# A helical minibinder against a proline-rich face of isochorismatase

A proline following two glycines marked out this site on Paenibacillus isochorismatase. Its ring offered a small nonpolar surface in a run of loops, beside a short helical stretch.

Target sequence: MEKRGNKTALLVVDVQVAPFIWKDYGGPELYRGGELIGTLSGLMKRAREAGAPVIYIRHTEEPGTPRGEGGPIWHVHPEIAPLPGDPALNKSHADPFLGTGLHELLQELGVGRLVITGVQTEYCVDTACRSAFGLGYRVTLVTDGHTTFDSEVLKAQQIIAHHHTVLGGLFAELREAGEVQFAAS

Starting binder: QEKVTKKEFFKVFKEAIKVFLELEKAGKIDGNDDILDEVFDIAIEVNEENLEESYKKLKKILEKLKKLKQ

Predicted complex (target, then binder):
């Protein structure tokens, strides 16, 4: 059987307190983090109005650490917190499918397309796009729905633009948040 | 008197998290672990209708956290 689900889900990868607070400790600033939150808030509203699942992925480190489950900077950013009944899965690797049950959840929900958002562009977002594509999902990467930090080599906006070129060529359809449709196909 | 904005609210939220982390690292948060839940409950529930009330609650919690540092 080669049938795929016909529903679309919004995947929100690792949009937790940690990347938004590093600047307050002398660390890097998340490129356009405030705009990201606004974009995701609007996208989530539209997904829910269309009956599309909103699925959260939370990167989770060792228990009892600040980024461990329940820790102060582990939580999803409160402005976009999960609603009751929203699926939320913990992961310990870059790949949101690895050891999380995400694939099984998507199959149970009848999902065949993932609309991917999150942090960081070149790590967990990149991995999510490639892994979802490899598992047979149709992938939409929201071009204004992910971000990252400057690296030693590239500025965040260069990393983002580069990944649009790489991922949009082989792995994902590119769409701005305002162009994303959640209706079943 | 100017009204509180969401930006100002979340600035205080981040400061509360920062002070909490400092207290936890210093071993000064013992017996007050539920403060973190309270901070997040307020931030999750904040909206335009309750923004000023939520801000006052959060500022009160921040003052409590700062007293624990003393």
């Amino acid at each position: 059987m080669e049938k795929r689900g016909n529903k679309t889900a919004l995947l929100v990868v690792d949009v937790q307190v940690a990347p938004f607070i590093w600047k307050d400790y002398g660390g890097p600033e998340l490129y356009r983090g405030g705009e990201l939150i606004g974009t995701l808030s609007g996208l989530m509203k539209r997904a829910r109005e269309a009956g599309a699942p909103v699925i959260y992925i939370r990167h989770t480190e060792e228990p009892g650490t600040p980024r461990g489950e329940g820790g102060p900077i582990w939580h999803v950013h409160p402005e976009i917190a999960p609603l009751p009944g929203d699926p939320a899965l913990n992961k310990s690797h870059a790949d949101p499918f690895l050891g999380t049950g995400l694939h099984e959840l998507l199959q149970e929900l009848g999902v065949g397309r993932l609309v991917i958002t999150g942090v960081q562009t070149e790590y967990c977002v990149d991995t999510a796009c490639r892994s979802a594509f490899g598992l047979g999902y149709r992938v939409t990467l929201v071009t204004d729905g992910h971000t990252t930090f400057d690296s030693e080599v590239l500025k965040a906006q260069q990393i983002i633009a580069h990944h649009h070129t790489v991922l949009g060529g082989l792995f994902a359809e590119l769409r701005e948040a305002g162009e994303v449709q959640f209706a079943a196909s | 008197q100017e009204k509180v904005t969401k930006k100002e609210f979340f600035k205080v939220f981040k400061e509360a998290i920062k002070v909490f982390l400092e207290l936890e690292k210093a071993g000064k948060i013992d017996g007050n672990d539920d403060i973190l839940d309270e901070v997040f409950d307020i931030a999750i529930e904040v909206n335009e209708e309750n923004l000023e009330e939520s801000y006052k609650k959060l500022k009160k919690i921040l003052e409590k956290l700062k007293k624990l540092k003393q």

All structures and changes in binding described here came from computation, not experiment. A script chose the mutations, always in the binder, and each candidate was made from the running best and compared with it.

## The helix faces over target Val17, Pro72 and Pro78

The first candidate combined p.Ile17Thr and p.Ala43Gly. Binder Ile17, in helix 1, had rested on target Ile21 and Pro72, and Ala43, in helix 2, on target Pro78. The predicted loss was large, and the starting design stayed. No reliable binding arrangement emerged. Both mutations removed nonpolar surface, and glycine tends to loosen helices, so either could have been responsible.

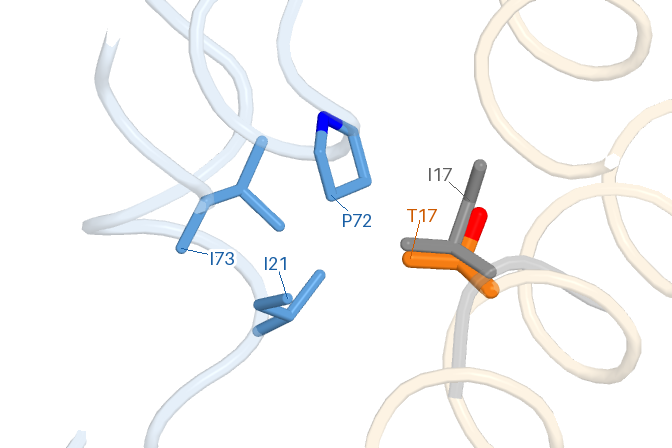
The p.Ile17Thr site near target Ile21, Pro72 and Ile73, with the old side chain gray, the new one orange and target residues blue. Each close-up shows one of several predicted models, with close polar atoms joined by dashes; a bond that most other predictions lack is treated as absent in the text.

Next, p.Phe40Val replaced a helix 2 ring lying against target Val17 and His75, while p.Lys69Leu changed a helix 3 residue with no lasting target contact. This candidate was predicted to bind far more weakly and was dropped. Its placement was uncertain, but valine was plausibly too short to cover the same surface.

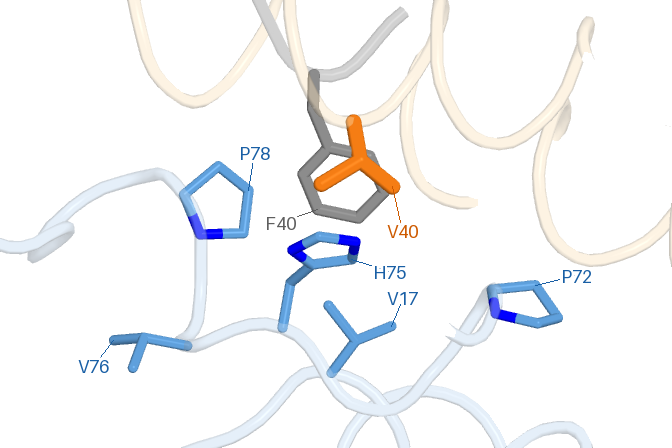
The p.Phe40Val site with target Val17, Pro72 and His75.

The pair p.Phe13Gln and p.Phe40Leu changed both binder rings touching target Val17. Phe13, in helix 1, had also met target Pro78, and Phe40 target His75. The pair was predicted to destabilize the complex greatly and was discarded. No dependable model resulted, perhaps because a polar amide and a smaller aliphatic group left this patch poorly covered.

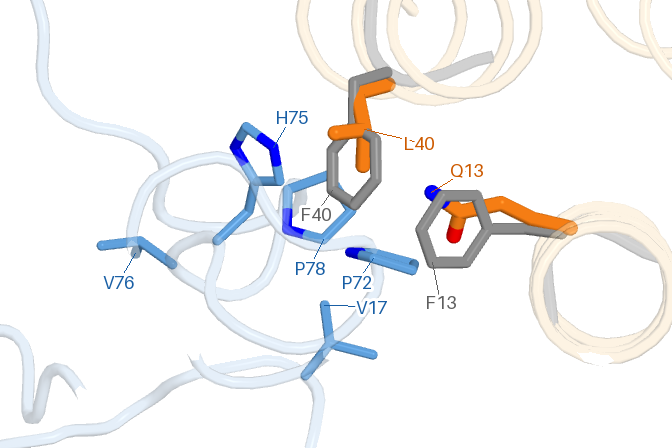
The p.Phe40Leu and p.Phe13Gln variant laid onto the earlier design's pose, near target Val17, His75 and Pro78.

With p.Gly31Val came p.Phe40Tyr. Binder Gly31, in a loop, had no regular partner, whereas Phe40 lay on target Val17 and His75. A predicted gain made this the running best. Val31 reached target Gly64 and Pro72, and Tyr40 kept the old packing while hydrogen bonding to the backbone of target Pro72. Elsewhere, binder Leu21 gained target Ile73, and binder Ile17 lost target Ile21. The added packing, the hydrogen bond or both may have helped.

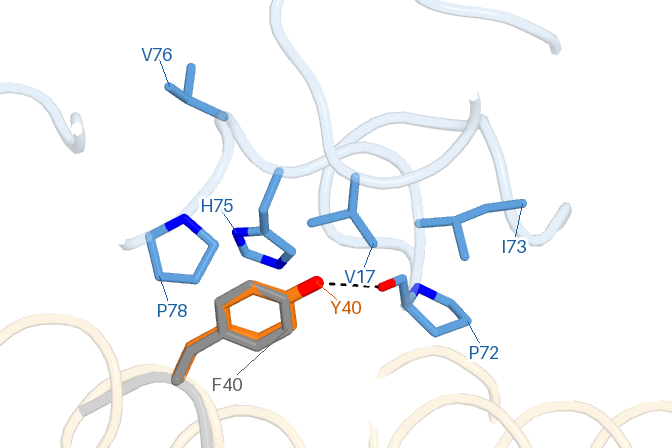
The p.Phe40Tyr site with target Val17, Pro72 and His75.

## The aromatic cluster around target Pro78

In helix 1, p.Phe10Arg and p.Phe13Leu replaced rings that both touched target Pro78, with Phe10 also meeting target Glu79. Predicted binding weakened sharply, and neither was kept. The binder could not be placed with confidence. Arginine might have paired with the glutamate, but aromatic faces suit proline rings, and their removal probably mattered more.

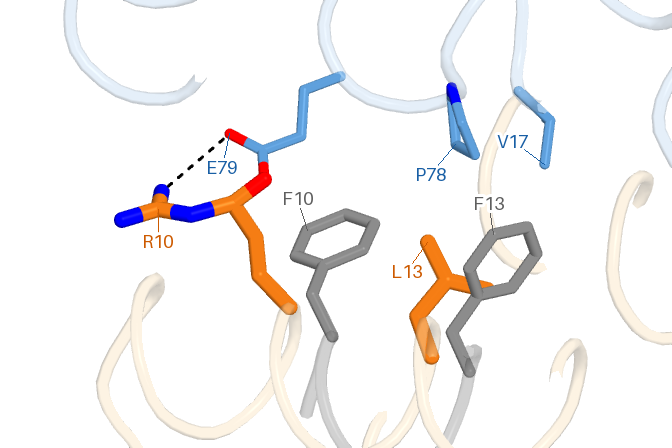
The p.Phe10Arg and p.Phe13Leu sites beside target Val17, Pro78 and Glu79.

Another candidate carried p.Phe13Asn and p.Tyr40Arg. Binder Phe13 had touched target Pro78, while Tyr40 had covered target Val17 and His75 and bonded to the Pro72 backbone. A large predicted loss left the running best unchanged. No trustworthy arrangement was found, possibly because polar and charged groups are costly to bury against nonpolar side chains.

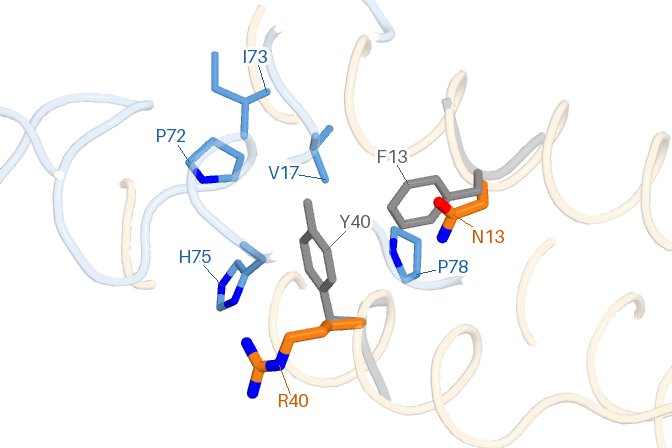
The p.Tyr40Arg and p.Phe13Asn sites among target Val17, Pro72, His75 and Pro78.

The mutations p.Phe10Ile and p.Tyr40His altered the ring on target Pro78 and Glu79 and the ring on target Val17, Pro72 and His75, respectively. The candidate was predicted to bind much more weakly and was set aside. Its geometry was unresolved. Isoleucine lacks a flat face and histidine is smaller than tyrosine, but this pairing could not separate their effects.

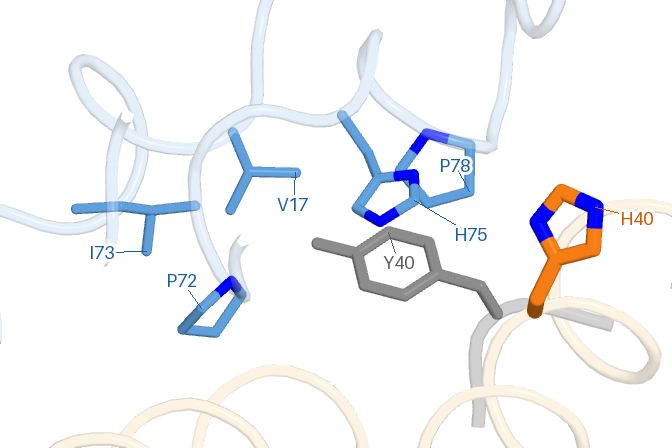
The p.Tyr40His variant laid onto the earlier design's pose, near target Val17, Pro72 and His75.

Then p.Phe10Leu accompanied p.Phe20Ile, both in helix 1. Binder Phe10 had lain on target Pro78 and Glu79, and Phe20 on target Pro72. The result was a predicted loss, and both were dropped. Ile20 still met Pro72, but Leu10 only grazed Glu79. Binder Tyr40 also moved its hydrogen bond from target Pro72 to Val76 and traded Val17 for Pro78. Losing the ring at position 10 seemed the likelier cause.

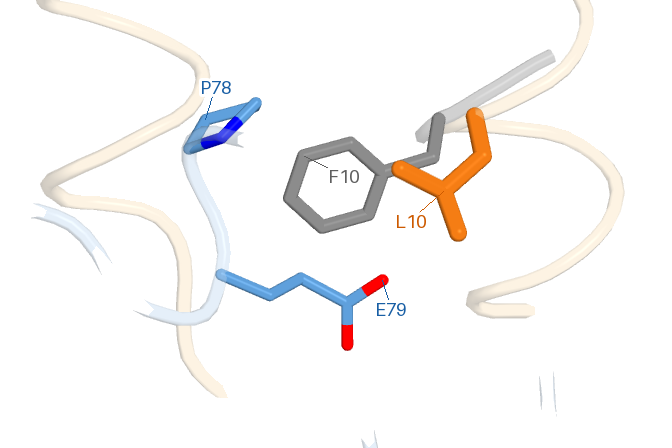
The p.Phe10Leu site beside target Pro78 and Glu79.

The pair p.Phe10Tyr and p.Ile44Tyr changed binder residues sharing target Pro78. Phe10 had also touched target Glu79, and Ile44, in helix 2, target Ala81. This candidate was predicted to bind more tightly and became the running best. Tyr10 preserved its predecessor's contacts, while Tyr44 added target Pro82 and a hydrogen bond to the target Val76 backbone. That suggested a role for Tyr44's reach and hydroxyl, although neither mutation was tested alone.

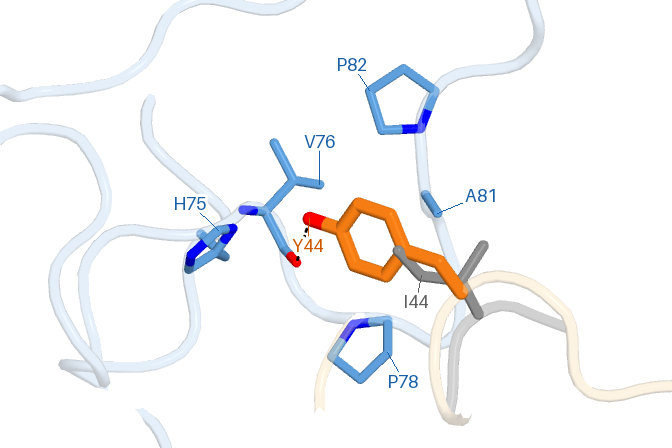
The p.Ile44Tyr site with target Val76, Pro78, Ala81 and Pro82.

Aromatic rings were exchanged in p.Phe13Trp and p.Tyr44Phe. Binder Phe13 had covered target Val17 and Pro78, while Tyr44 had spanned target Pro78, Ala81 and Pro82 and bonded to Val76. The exchange was predicted to destabilize the complex and was not retained. Trp13 kept the same partners, whereas Phe44 lost the hydrogen bond and traded Pro82 for target His75. The missing hydroxyl or tryptophan's bulk could have been the cost.

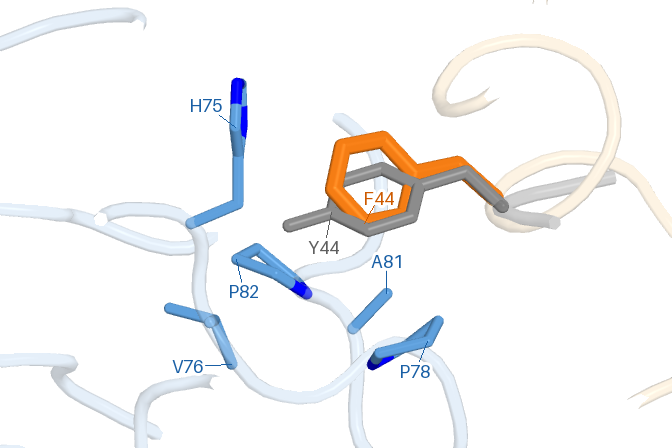
The p.Tyr44Phe site with target His75, Val76, Pro78 and Pro82.

## The target loop from Gly64 to Pro72 and its surroundings

In helix 2, p.Leu36Val shortened a side chain touching target Gly71 and Pro72. Its companion, p.Glu52Gln, removed a helix 3 charge with no persistent target contact. Together they were predicted to stabilize the complex, and both were carried forward. Val36 touched only Pro72, and Gln52 remained out of contact, so the contacts did not explain the gain.

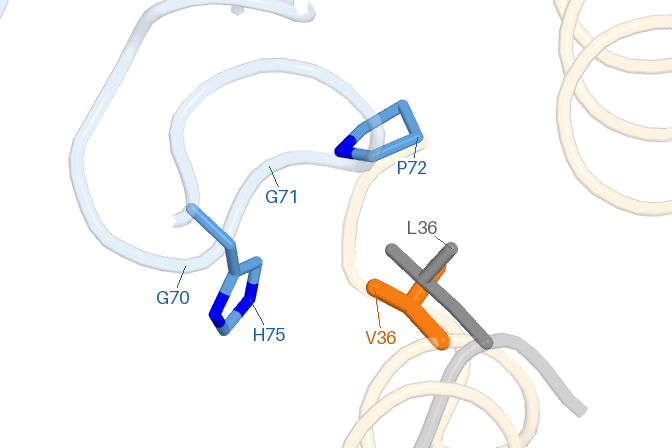
The p.Leu36Val site beside target Gly71 and Pro72.

The following candidate joined p.Phe13Leu with p.Ala43Ile. Both original residues had touched target Pro78, and Phe13 also target Val17. A large predicted loss ruled the pair out. Both replacements still met Pro78, but binder Leu13 and Tyr40 lacked contact with Val17, and binder Tyr44 lost its hydrogen bond. Leucine may have underfilled its space, or isoleucine may have crowded its neighbors.

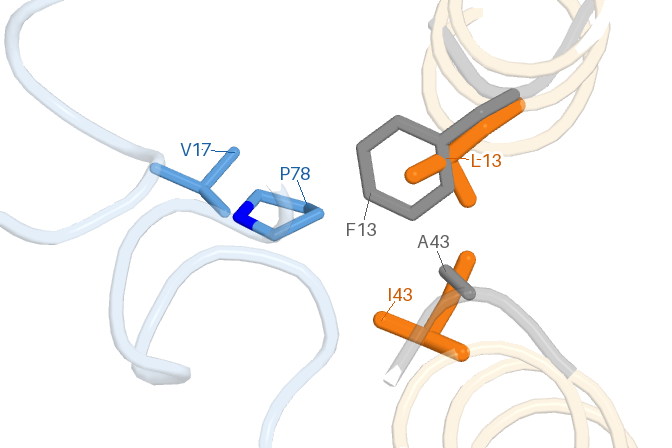
The p.Phe13Leu and p.Ala43Ile sites near target Val17 and Pro78.

Along helix 1, p.Val19Ala changed a residue with no consistent target partner, and p.Glu24Tyr one that just brushed target Pro66. Predicted binding was essentially unchanged, so the running best stood. Tyr24 settled against Pro66, while binder Lys18 lost its backbone hydrogen bond to target Tyr25. Extra packing at this edge apparently offered little net benefit.

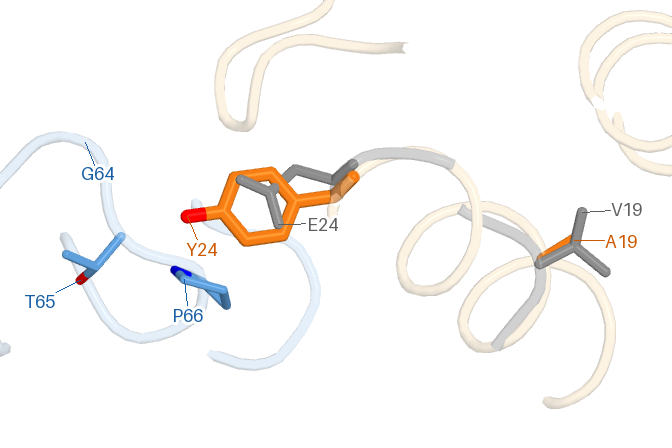
The p.Glu24Tyr and p.Val19Ala mutations, with target Gly64, Thr65 and Pro66.

The mutation p.Phe20Ile returned, now with p.Ile42Val. Binder Phe20 had rested on target Pro72, while Ile42, in helix 2, had no stable target contact. This candidate was predicted to bind about as tightly and was not adopted. Ile20 maintained the proline contact, though the Lys18 hydrogen bond again disappeared. Position 20 seemed not to need a ring, pointing to p.Phe10Leu in the earlier loss.

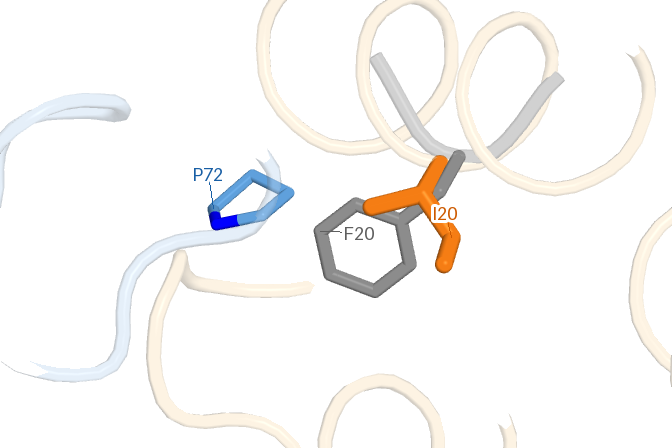
The p.Phe20Ile site against target Pro72.

Next, p.Lys18Val was paired with p.Tyr40His. Binder Lys18 had contacted target Asp24 and Tyr25, and Tyr40 target Val17, Pro72 and His75. There was no appreciable predicted change, and the running best stayed. His40 retained the Pro72 backbone hydrogen bond and His75 packing. Val18 kept only Asp24, while binder Leu21 and Glu22 made new contacts with target Tyr25. Histidine could apparently serve here, casting suspicion on p.Phe10Ile in its earlier pairing, although the background had changed.

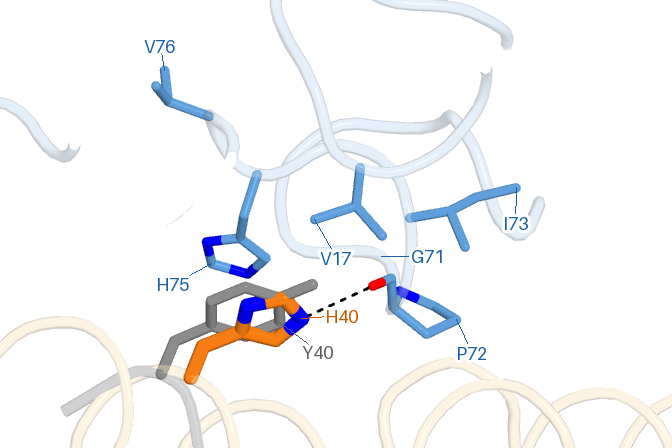
The p.Tyr40His site with target Val17, Pro72 and His75.

Another pairing was p.Val31Ala with p.Tyr44Gln. Binder Val31 had covered target Gly64, Thr65, Pro66 and Pro72, while Tyr44 had bonded to target Val76 and spanned Pro78, Ala81 and Pro82. The candidate was predicted to bind far more weakly and was rejected. Ala31 kept only Thr65 and Pro66, Gln44 lost Pro82 and the hydrogen bond, and binder Tyr40 shifted from target Pro72 to Val76. Shrinking both side chains probably loosened both ends of the interface.

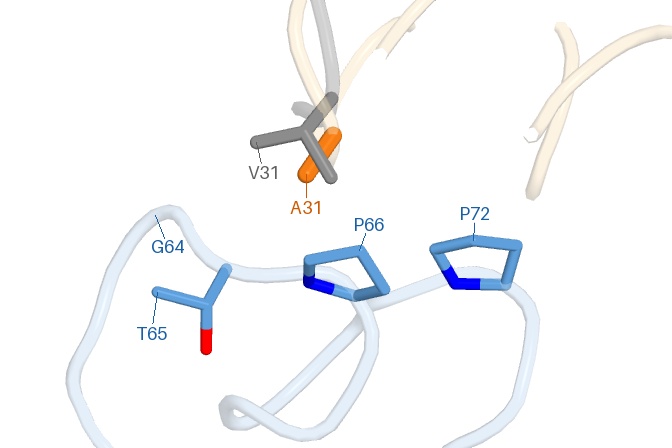
The p.Val31Ala site with target Gly64, Thr65, Pro66 and Pro72.

## The interface as a whole

The best design carried p.Phe10Tyr, p.Gly31Val, p.Leu36Val, p.Phe40Tyr, p.Ile44Tyr and p.Glu52Gln. It was predicted to bind far more tightly than the start, with a confidently modelled interface.

Final binder: QEKVTKKEFYKVFKEAIKVFLELEKAGKIDVNDDIVDEVYDIAYEVNEENLQESYKKLKKILEKLKKLKQ

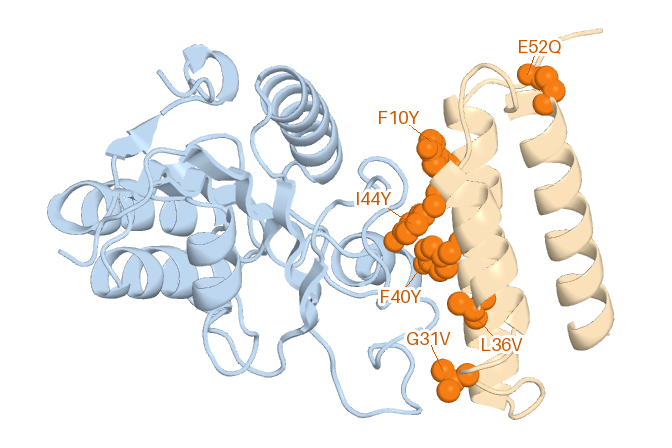
The whole final complex, with the target pale blue, the binder pale orange and side chains differing from the start as orange spheres.

The predictions favored aromatic rings around target Pro78, supplied by binder Tyr10, Phe13 and Tyr44, with a small Ala43 beside them. They also favored side chains able to hydrogen bond to the target's loop backbone: Tyr44 at Val76, and Tyr40, or in one setting histidine, at Pro72. Around target Pro72, nonpolar packing came from binder Val31, Val36, Leu21 and either phenylalanine or isoleucine at position 20. Binder Lys14 formed a salt bridge with target Asp24, but its contribution was untested.

With the caution that mutations always came in pairs, the predictions argued against replacing Phe13, putting nonaromatic residues at 10 or 40, removing the hydroxyl at 44, shrinking 17 or 31, and placing glycine or isoleucine at 43.